Student: What surface of the target does this antibody Fv cover?

Tutor: It covers a patch of strands and loops, edged by a helix and rich in charged side chains, on an enoyl-CoA hydratase/isomerase family protein from a Pseudomonadales bacterium. All the structures and binding outcomes we discuss are computed predictions, not measurements.

Student: Here is the target: MPSRRRTGCRVSRPSGGPPTRPPVVAALERYAINGGAALALAADLLVAGETAFLQVGEVKQGMAAPYNMAWLRLRHSESTAAQLTLTGRRFPGSELTSLGIAYEAVSDDHVVTAARELVEELAAYPDGALARLKTLLRAYHDIPAADWFDRATRHPGPRVKPRAVV

And here is the starting design, numbered sequentially along each chain: VH: EVQLVQSGPELKKPGASVKVSCKASGYKFTHHNVNWVRQAPGQGLEWMGWIFPRSAETTYADDFKGRFVFSLDTSVSTAYLQISSLKAEDTAVYYCERHYVDSNWGQGTLVTVSS VL: DIQVTQSPSSLSASVGDRVTITCITSTDVEDRLNWYQQKPGKVPKLLISGADTLQPGVPSRFSGSGSGTDFTLTISSLQPEDVATYYCLQRYSSIKTFGQGTKVEIK

Modelled complex:
């Protein structure tokens, strides 16, 4: 029974590009829980094993998940963020793909290989193209990314216990 | 809808070869292993190995190294199991299977080896 | 290869009985153990993935528990439609391993 944060998530970057913001590819092989989930959520592209899972389970301990929330809200809808953070349950690779959090899910045996192939594909594109695209992905935020993290960490708030709705 | 449709039953003599097909539909064929599973009459399930369609990489359980060969035709989303030098003990139902969210099985192919 | 020992090999029980089937693996497989049901003449069906996660549509009388090397499938109240052979499968390593199966019958 895993009771502590452990991550089976590996992070890789394409080599040989300009020094600015190279894409980050993560491989979620087994699981990423609570603080460990931030590594997977921080990646530009996530490759997940079919039975590997991500869990933002701080709610079950009465805690907020400010870093995970900041990443989720930076990149995904409020509805997607709510599904992970409010339920606190495990989301396997198949569900992460459906939510748009994972780029793809593959058989558990092949996650690292698939992530490596993706990194190699990205590295083959013309110099500077990916960095320009990452800049554009960030250009439409009304609030700079750093401000999202500051807001999330300053306002965890006290919790009202959940009530059953029938 | 995910489907794995296998070729029909085979009756073979000892020493012959057989090739079982497993045509996949309803999912990204290149993303998931195709597993092969044997079940001899009245016996349990035996995992034989897998093939990964993206790379054609294979893994075989020890008892299935040698006469059992997995292959693919990705243009028609089909996996194959070939068994050479057939023996009477190869008589079994052979399943293909894909695991993702659920476990999807082909209908099975009975291979009968008798003189 | 990881060996998987399933027990008992068969059992006979009355409707309403609690049924317990165990699988023991030769090495730690974390929670990478599945349970399958195969009714006579049918293809196997996944009941439980990841040791304890019930598949959609599987009746709540089925439950799985365990981690590491010791795993249990429980049927809390056996029903006539549960007559089947049950298999565990470890999926931790690249080479997967089924248990030998447990045939469940009604007295």
């Amino acid at each position: 029974m895993p009771s502590r944060r452990r991550t089976g998530c590996r992070v890789s970057r394409p080599s040989g590009g300009p020094p600015t913001r190279p894409p980050v590819v993560a491989a979620l092989e087994r699981y990423a829980i609570n603080g460990g989930a931030a590594l997977a959520l921080a990646a530009d592209l996530l490759v997940a094993g079919e039975t590997a899972f991500l869990q933002v389970g701080e709610v079950k301990q009465g805690m907020a998940a400010p870093y995970n929330m900041a990443w989720l809200r930076l990149r995904h809808s409020e509805s997607t963020a709510a599904q992970l953070t409010l339920t606190g349950r495990r989301f396997p690779g198949s569900e992460l793909t459906s939510l748009g959090i994972a780029y793809e899910a593959v058989s558990d045996d092949h996650v690292v290989t698939a992530a490596r192939e993706l990194v190699e594909e990205l590295a083959a594109y013309p110099d500077g193209a990916l960095a320009r695209l990452k800049t554009l992905l960030r250009a439409y935020h009304d609030i700079p990314a750093a401000d999202w993290f500051d807001r999330a960490t300053r306002h965890p708030g006290p919790r009202v216990k959940p009530r059953a709705v029938v | 809808e995910v489907q794995l449709v296998q070729s029909g039953p085979e009756l073979k003599k000892p020493g012959a070869s057989v090739k079982v097909s497993c045509k996949a539909s309803g999912y990204k064929f290149t993303h998931h292993n195709v597993n092969w599973v044997r079940q001899a009459p009245g016996q349990g399930l035996e995992w034989m190995g897998w093939i990964f369609p993206r790379s054609a990489e294979t893994t075989y359980a020890d008892d299935f190294k040698g006469r059992f060969v997995f292959s693919l035709d990705t243009s028609v989303s089909t996996a194959y199991l070939q068994i050479s030098s057939l023996k009477a003990e190869d008589t079994a139902v052979y399943y293909c299977e894909r695991h993702y969210v659920d476990s999807n099985w082909g209908q099975g192919t009975l291979v009968t080896v008798s003189s | 290869d990881i060996q998987v020992t399933q027990s008992p090999s068969s059992l006979s029980a009355s409707v309403g009985d609690r049924v317990t089937i165990t699988c023991i693996t030769s090495t730690d497989v974390e929670d990478r153990l599945n349970w399958y049901q195969q009714k006579p003449g049918k293809v196997p069906k996944l009941l439980i993935s990841g040791a304890d996660t019930l598949q959609p549509g599987v009746p709540s009388r089925f439950s799985g528990s365990g981690s590491g090397t010791d795993f249990t499938l429980t049927i809390s109240s056996l029903q006539p439609e549960d007559v089947a052979t049950y298999y565990c499968l470890q999926r931790y390593s690249s080479i997967k391993t089924f248990g030998q199966g447990t045939k469940v019958e009604i007295k």

What does heavy Y100T do?

Tutor: It is predicted to strengthen binding, so this design becomes the parent, the one we build on. In CDR-H3, Tyr100 rests against target Glu50, Ser94 and Ala105, while the smaller threonine keeps only Glu50. Heavy Val101 gains contact with target Pro92, but the light chain loses bonds to target Arg90 and Asp109. The contacts alone don't explain the gain.

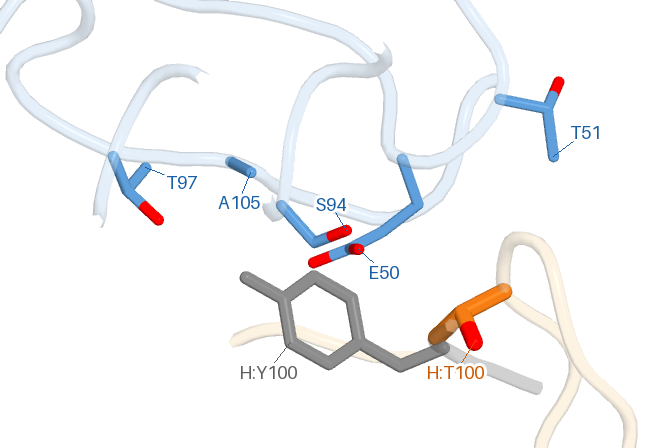
Heavy Y100T near target Glu50, Ser94 and Ala105, with the old side chain gray, the new one orange and target residues blue. Only one of the repeated predictions is pictured each time, with dashes for its possible hydrogen bonds; only those that persist from model to model count as bonds in the text.

Student: What about heavy F52S?

Tutor: Predicted affinity is far lower, and the parent stays. Phe52 in CDR-H2 lies against target His110, and with serine the antibody has no reliable placement. A small hydroxyl side chain probably cannot replace that broad aromatic surface.

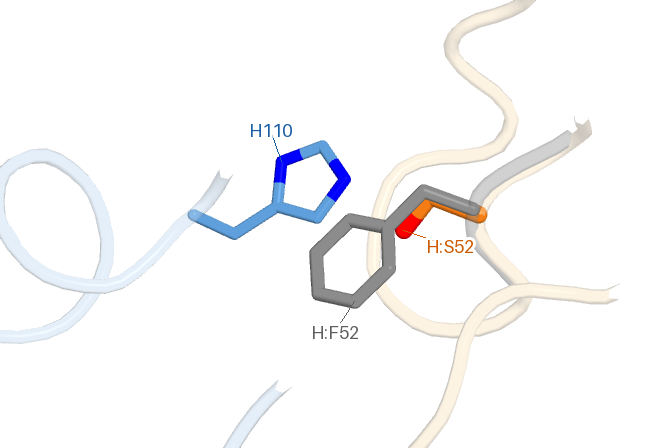
Heavy F52S, overlaid on the parent's pose, beside target His110.

Student: Suppose we combine heavy H31K, light E30Q and light T53Y.

Tutor: The calculation disfavors the set, so we drop it. In the parent, heavy His31 shares a backbone hydrogen bond with target Ser107, light Glu30 forms a salt bridge with target Arg30, and light Thr53 grazes target Arg90. The new arrangement is uncertain. Removing the negative charge beside Arg30 may hurt, but no edit is isolated.

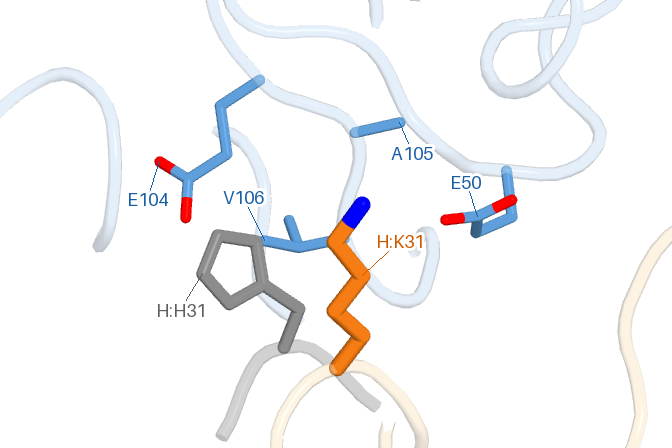
Heavy H31K with target Glu50, Glu104, Ala105 and Val106.

Student: And heavy H31Y with heavy W50N?

Tutor: Together they are predicted to destabilize the complex greatly, and neither is kept. Besides altering the residue bonded to target Ser107, they remove the large CDR-H2 ring that covers target Asp109 and His110. Losing that cover is a plausible cause, though there is no dependable pose to inspect and the tyrosine may contribute.

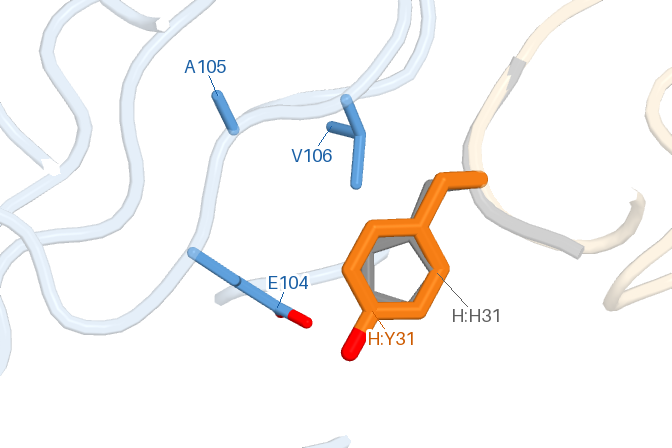
Heavy H31Y beside target Glu104, Ala105 and Val106.

Student: How do heavy N33S and F52L fare?

Tutor: They are predicted to weaken binding sharply, so the parent stands. Heavy Asn33 hydrogen-bonds to target Ser107, Asp109 and His110, and heavy Phe52 meets that same histidine. The new design cannot be placed with confidence. Serine may be too short for those bonds, and leucine lacks a flat ring; either could matter.

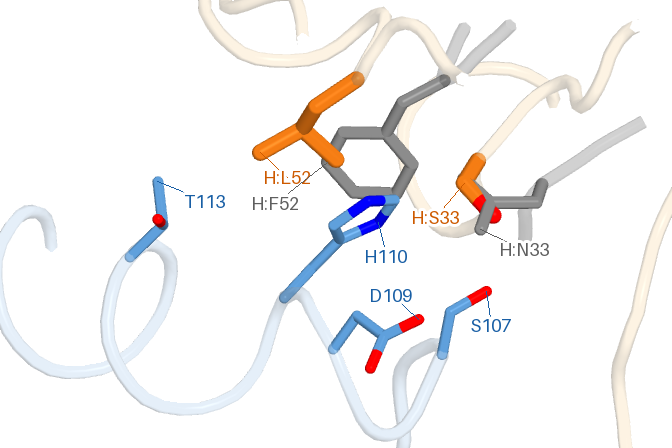
Heavy N33S and F52L around target Ser107, Asp109 and His110.

Student: What happens with heavy V101G?

Tutor: Predicted affinity is about the same, and the parent keeps valine. Glycine gives up the packing against target Pro92 and only brushes Thr51, while heavy Arg54 gains a salt bridge to target Glu117. Either these changes offset each other or valine contributes little here.

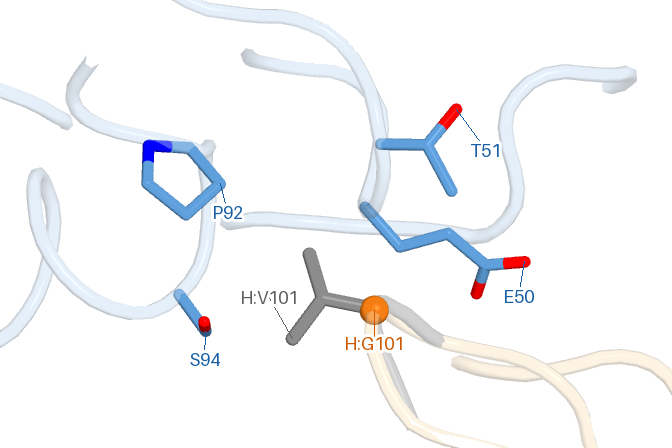
Heavy V101G near target Thr51 and Pro92.

Student: And light R32Q?

Tutor: The calculation is indifferent, so arginine stays. In CDR-L1, Arg32 pairs with target Asp108 and bonds to the backbone of target Glu29, but sits near the positive target Arg30. Glutamine keeps only the packing on Arg30, and heavy Arg54 again reaches target Glu117. Relief from repulsion may help balance the lost bonds.

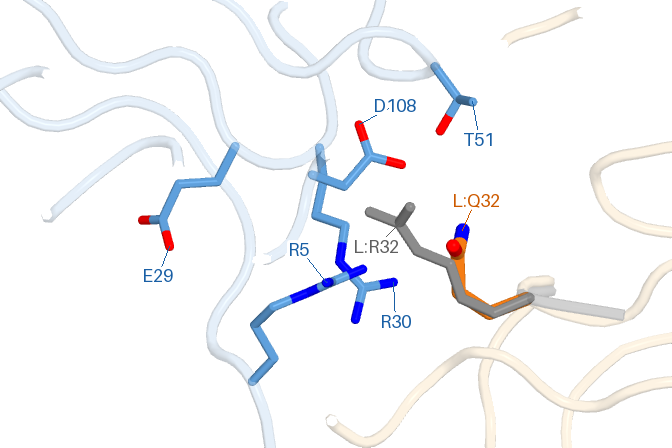
Light R32Q among target Glu29, Arg30 and Asp108.

Student: What comes of heavy H32F with heavy N33D?

Tutor: Predicted binding hardly changes, and the pair is not adopted. In CDR-H1, Phe32 trades histidine's hydrogen bond to target Glu50 for wider packing across Glu50, Ala105 and Val106. Heavy Asp33 still bonds to target Ser107 and His110, but now faces Asp109 with a like charge, and heavy Trp50 loses touch with that aspartate. A packing gain could be masking an electrostatic cost.

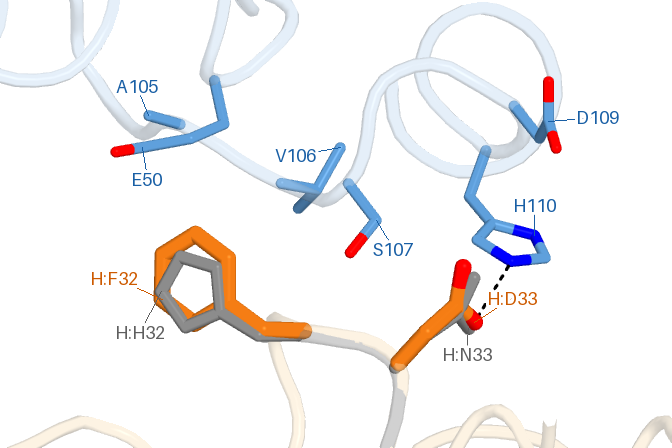
Heavy H32F and N33D with target Glu50, Val106, Asp109 and His110.

Student: What does heavy H31N do alone?

Tutor: It is predicted to boost binding and gives us a new parent. Asparagine retains the backbone bond to target Ser107, adds a hydrogen bond to the backbone of Ala105 and nestles against Val106. Its compact amide seems well matched to this strand's available backbone. Light Tyr92 also gains contact with target Arg30.

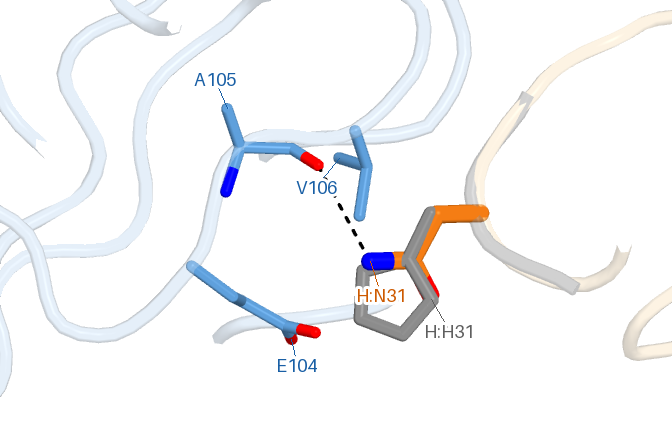
Heavy H31N alongside target Glu104, Ala105 and Val106.

Student: How about heavy N31Q plus light S94G?

Tutor: Predicted affinity is lower, so both are discarded. Heavy Gln31 keeps the bond to target Ser107 but loses Ala105 and Val106, and light Tyr92 slips off target Arg30. Light position 94 only skims target Asp109 with either residue. Glutamine's extra methylene may misplace the amide, although the glycine could share the blame.

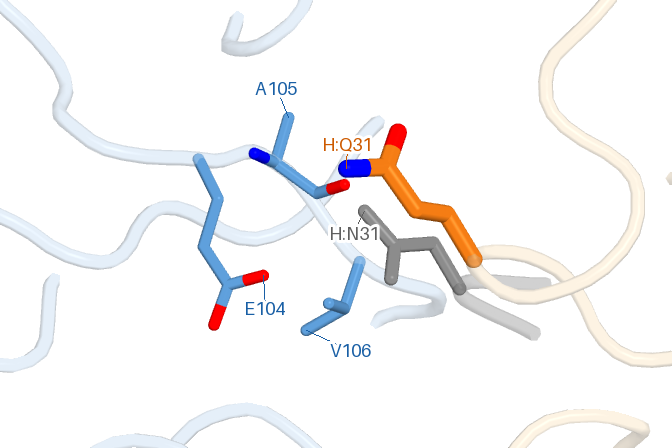
Heavy N31Q next to target Glu104, Ala105 and Val106.

Student: And heavy N33L?

Tutor: It is predicted to diminish binding severely, and the parent keeps asparagine. No trustworthy pose emerges. Leucine is similar in size, but its side chain cannot hydrogen-bond, so it likely leaves target Asp109 and His110 without their polar partner.

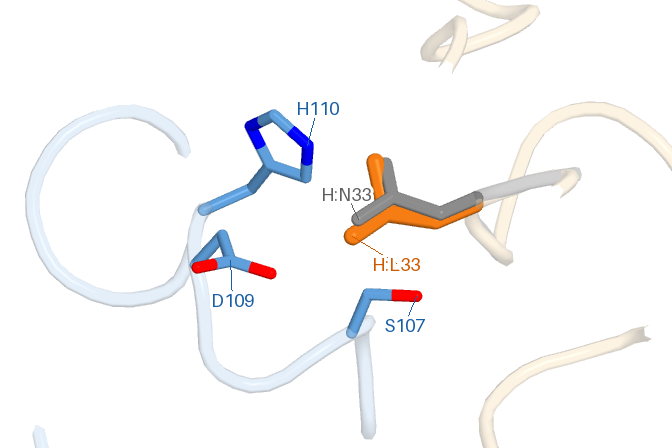
Heavy N33L, overlaid on the parent's pose, with target Ser107, Asp109 and His110.

Student: What if heavy H32F comes with light R91Y?

Tutor: That pair is predicted to stabilize the complex, and both enter the parent. Heavy Phe32 again spreads over target Glu50, Ala105 and Val106. In CDR-L3, Tyr91 leans on target Thr51, where arginine has no lasting contact. Salt bridges form from heavy Arg98 to target Glu50 and from light Asp31 to target Arg90, and light Ser94 bonds to target Asp109. Both rings add packing, so neither gets sole credit.

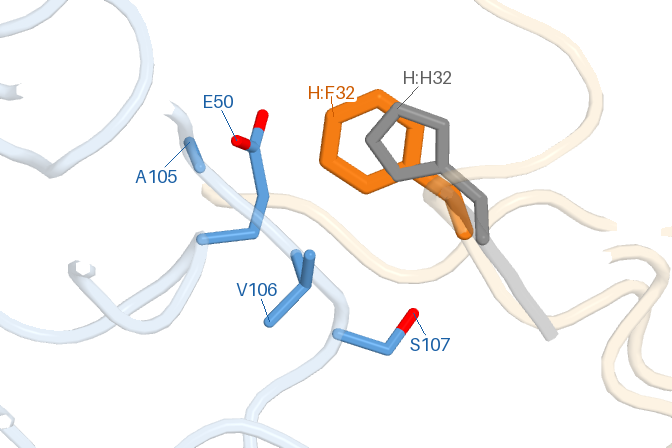
Heavy H32F with target Glu50, Ala105, Val106 and Ser107.

Student: What about heavy H99G, heavy V101L and light Y92H?

Tutor: This design is favored by the calculation and becomes the parent. Heavy position 99 remains marginal to the interface, and heavy Leu101 covers target Thr51 and Pro92 as valine does. Light His92 turns a glancing contact with target Arg30 into a hydrogen bond. Heavy Thr100 shifts its packing to target Thr51 and makes a backbone hydrogen bond to Glu50, though that glutamate loses heavy Arg98 and has the negative heavy Asp102 nearby. Glycine may let CDR-H3 settle differently, but the three effects cannot be separated.

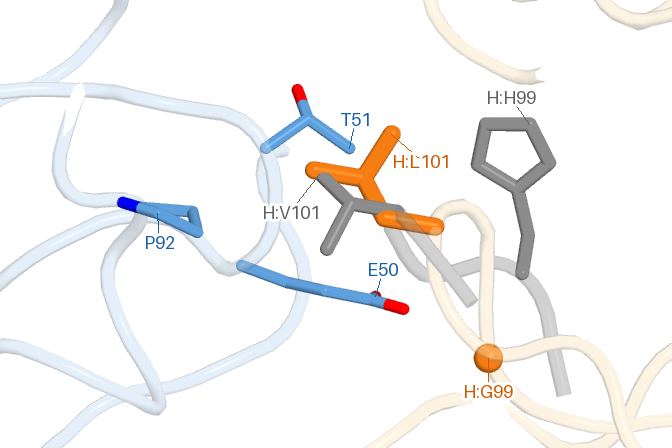
Heavy H99G and V101L near target Glu50, Thr51 and Pro92.

Student: And heavy L101I?

Tutor: Predicted affinity is essentially level, so leucine remains. Isoleucine keeps target Thr51 and Pro92 and adds packing and a backbone hydrogen bond with Glu50. Why these bring no benefit is unclear.

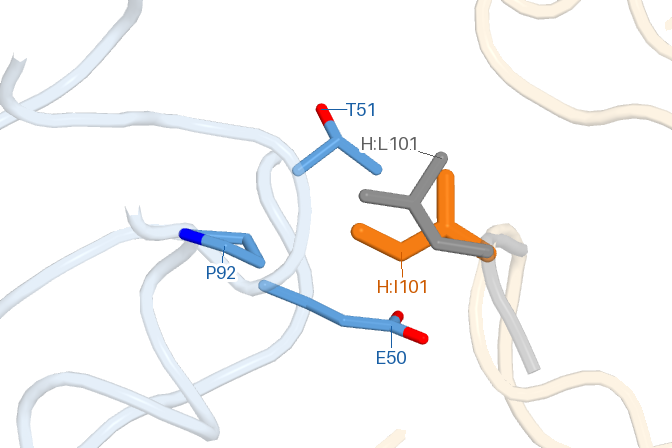
Heavy L101I beside target Glu50, Thr51 and Pro92.

Student: Which design is best overall?

Tutor: The current parent, whose predicted affinity is far higher than the starting design's. It carries heavy H31N, H32F, H99G, Y100T and V101L, with light R91Y and Y92H: VH: EVQLVQSGPELKKPGASVKVSCKASGYKFTNFNVNWVRQAPGQGLEWMGWIFPRSAETTYADDFKGRFVFSLDTSVSTAYLQISSLKAEDTAVYYCERGTLDSNWGQGTLVTVSS VL: DIQVTQSPSSLSASVGDRVTITCITSTDVEDRLNWYQQKPGKVPKLLISGADTLQPGVPSRFSGSGSGTDFTLTISSLQPEDVATYYCLQYHSSIKTFGQGTKVEIK

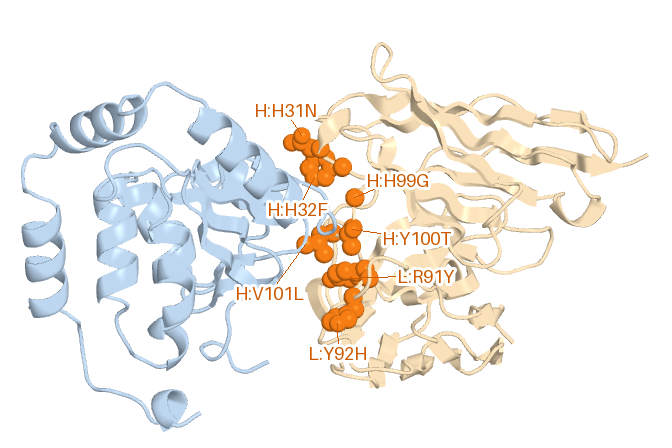
The whole final complex, with the target pale blue, the binder pale orange and side chains that differ from the start as orange spheres.

Student: So what does this target want from a binder?

Tutor: The predictions favor a short amide at heavy 31 for the target strand at Ala105 and Val106, and another at heavy 33 for the loop from Ser107 to His110, with aromatic heavy Trp50 and Phe52 covering that loop. On evidence from combined edits, they also favor heavy Phe32 on the strand, light Tyr91 on target Thr51, and light Glu30 and His92 as polar partners for target Arg30. Heavy 100 does better with threonine than tyrosine, while heavy 101 and light 32 tolerate the changes tried. The calculation argues most clearly against leucine at heavy 33 and serine at heavy 52, and more tentatively against losing heavy Trp50 or placing long or bulky side chains at heavy 31.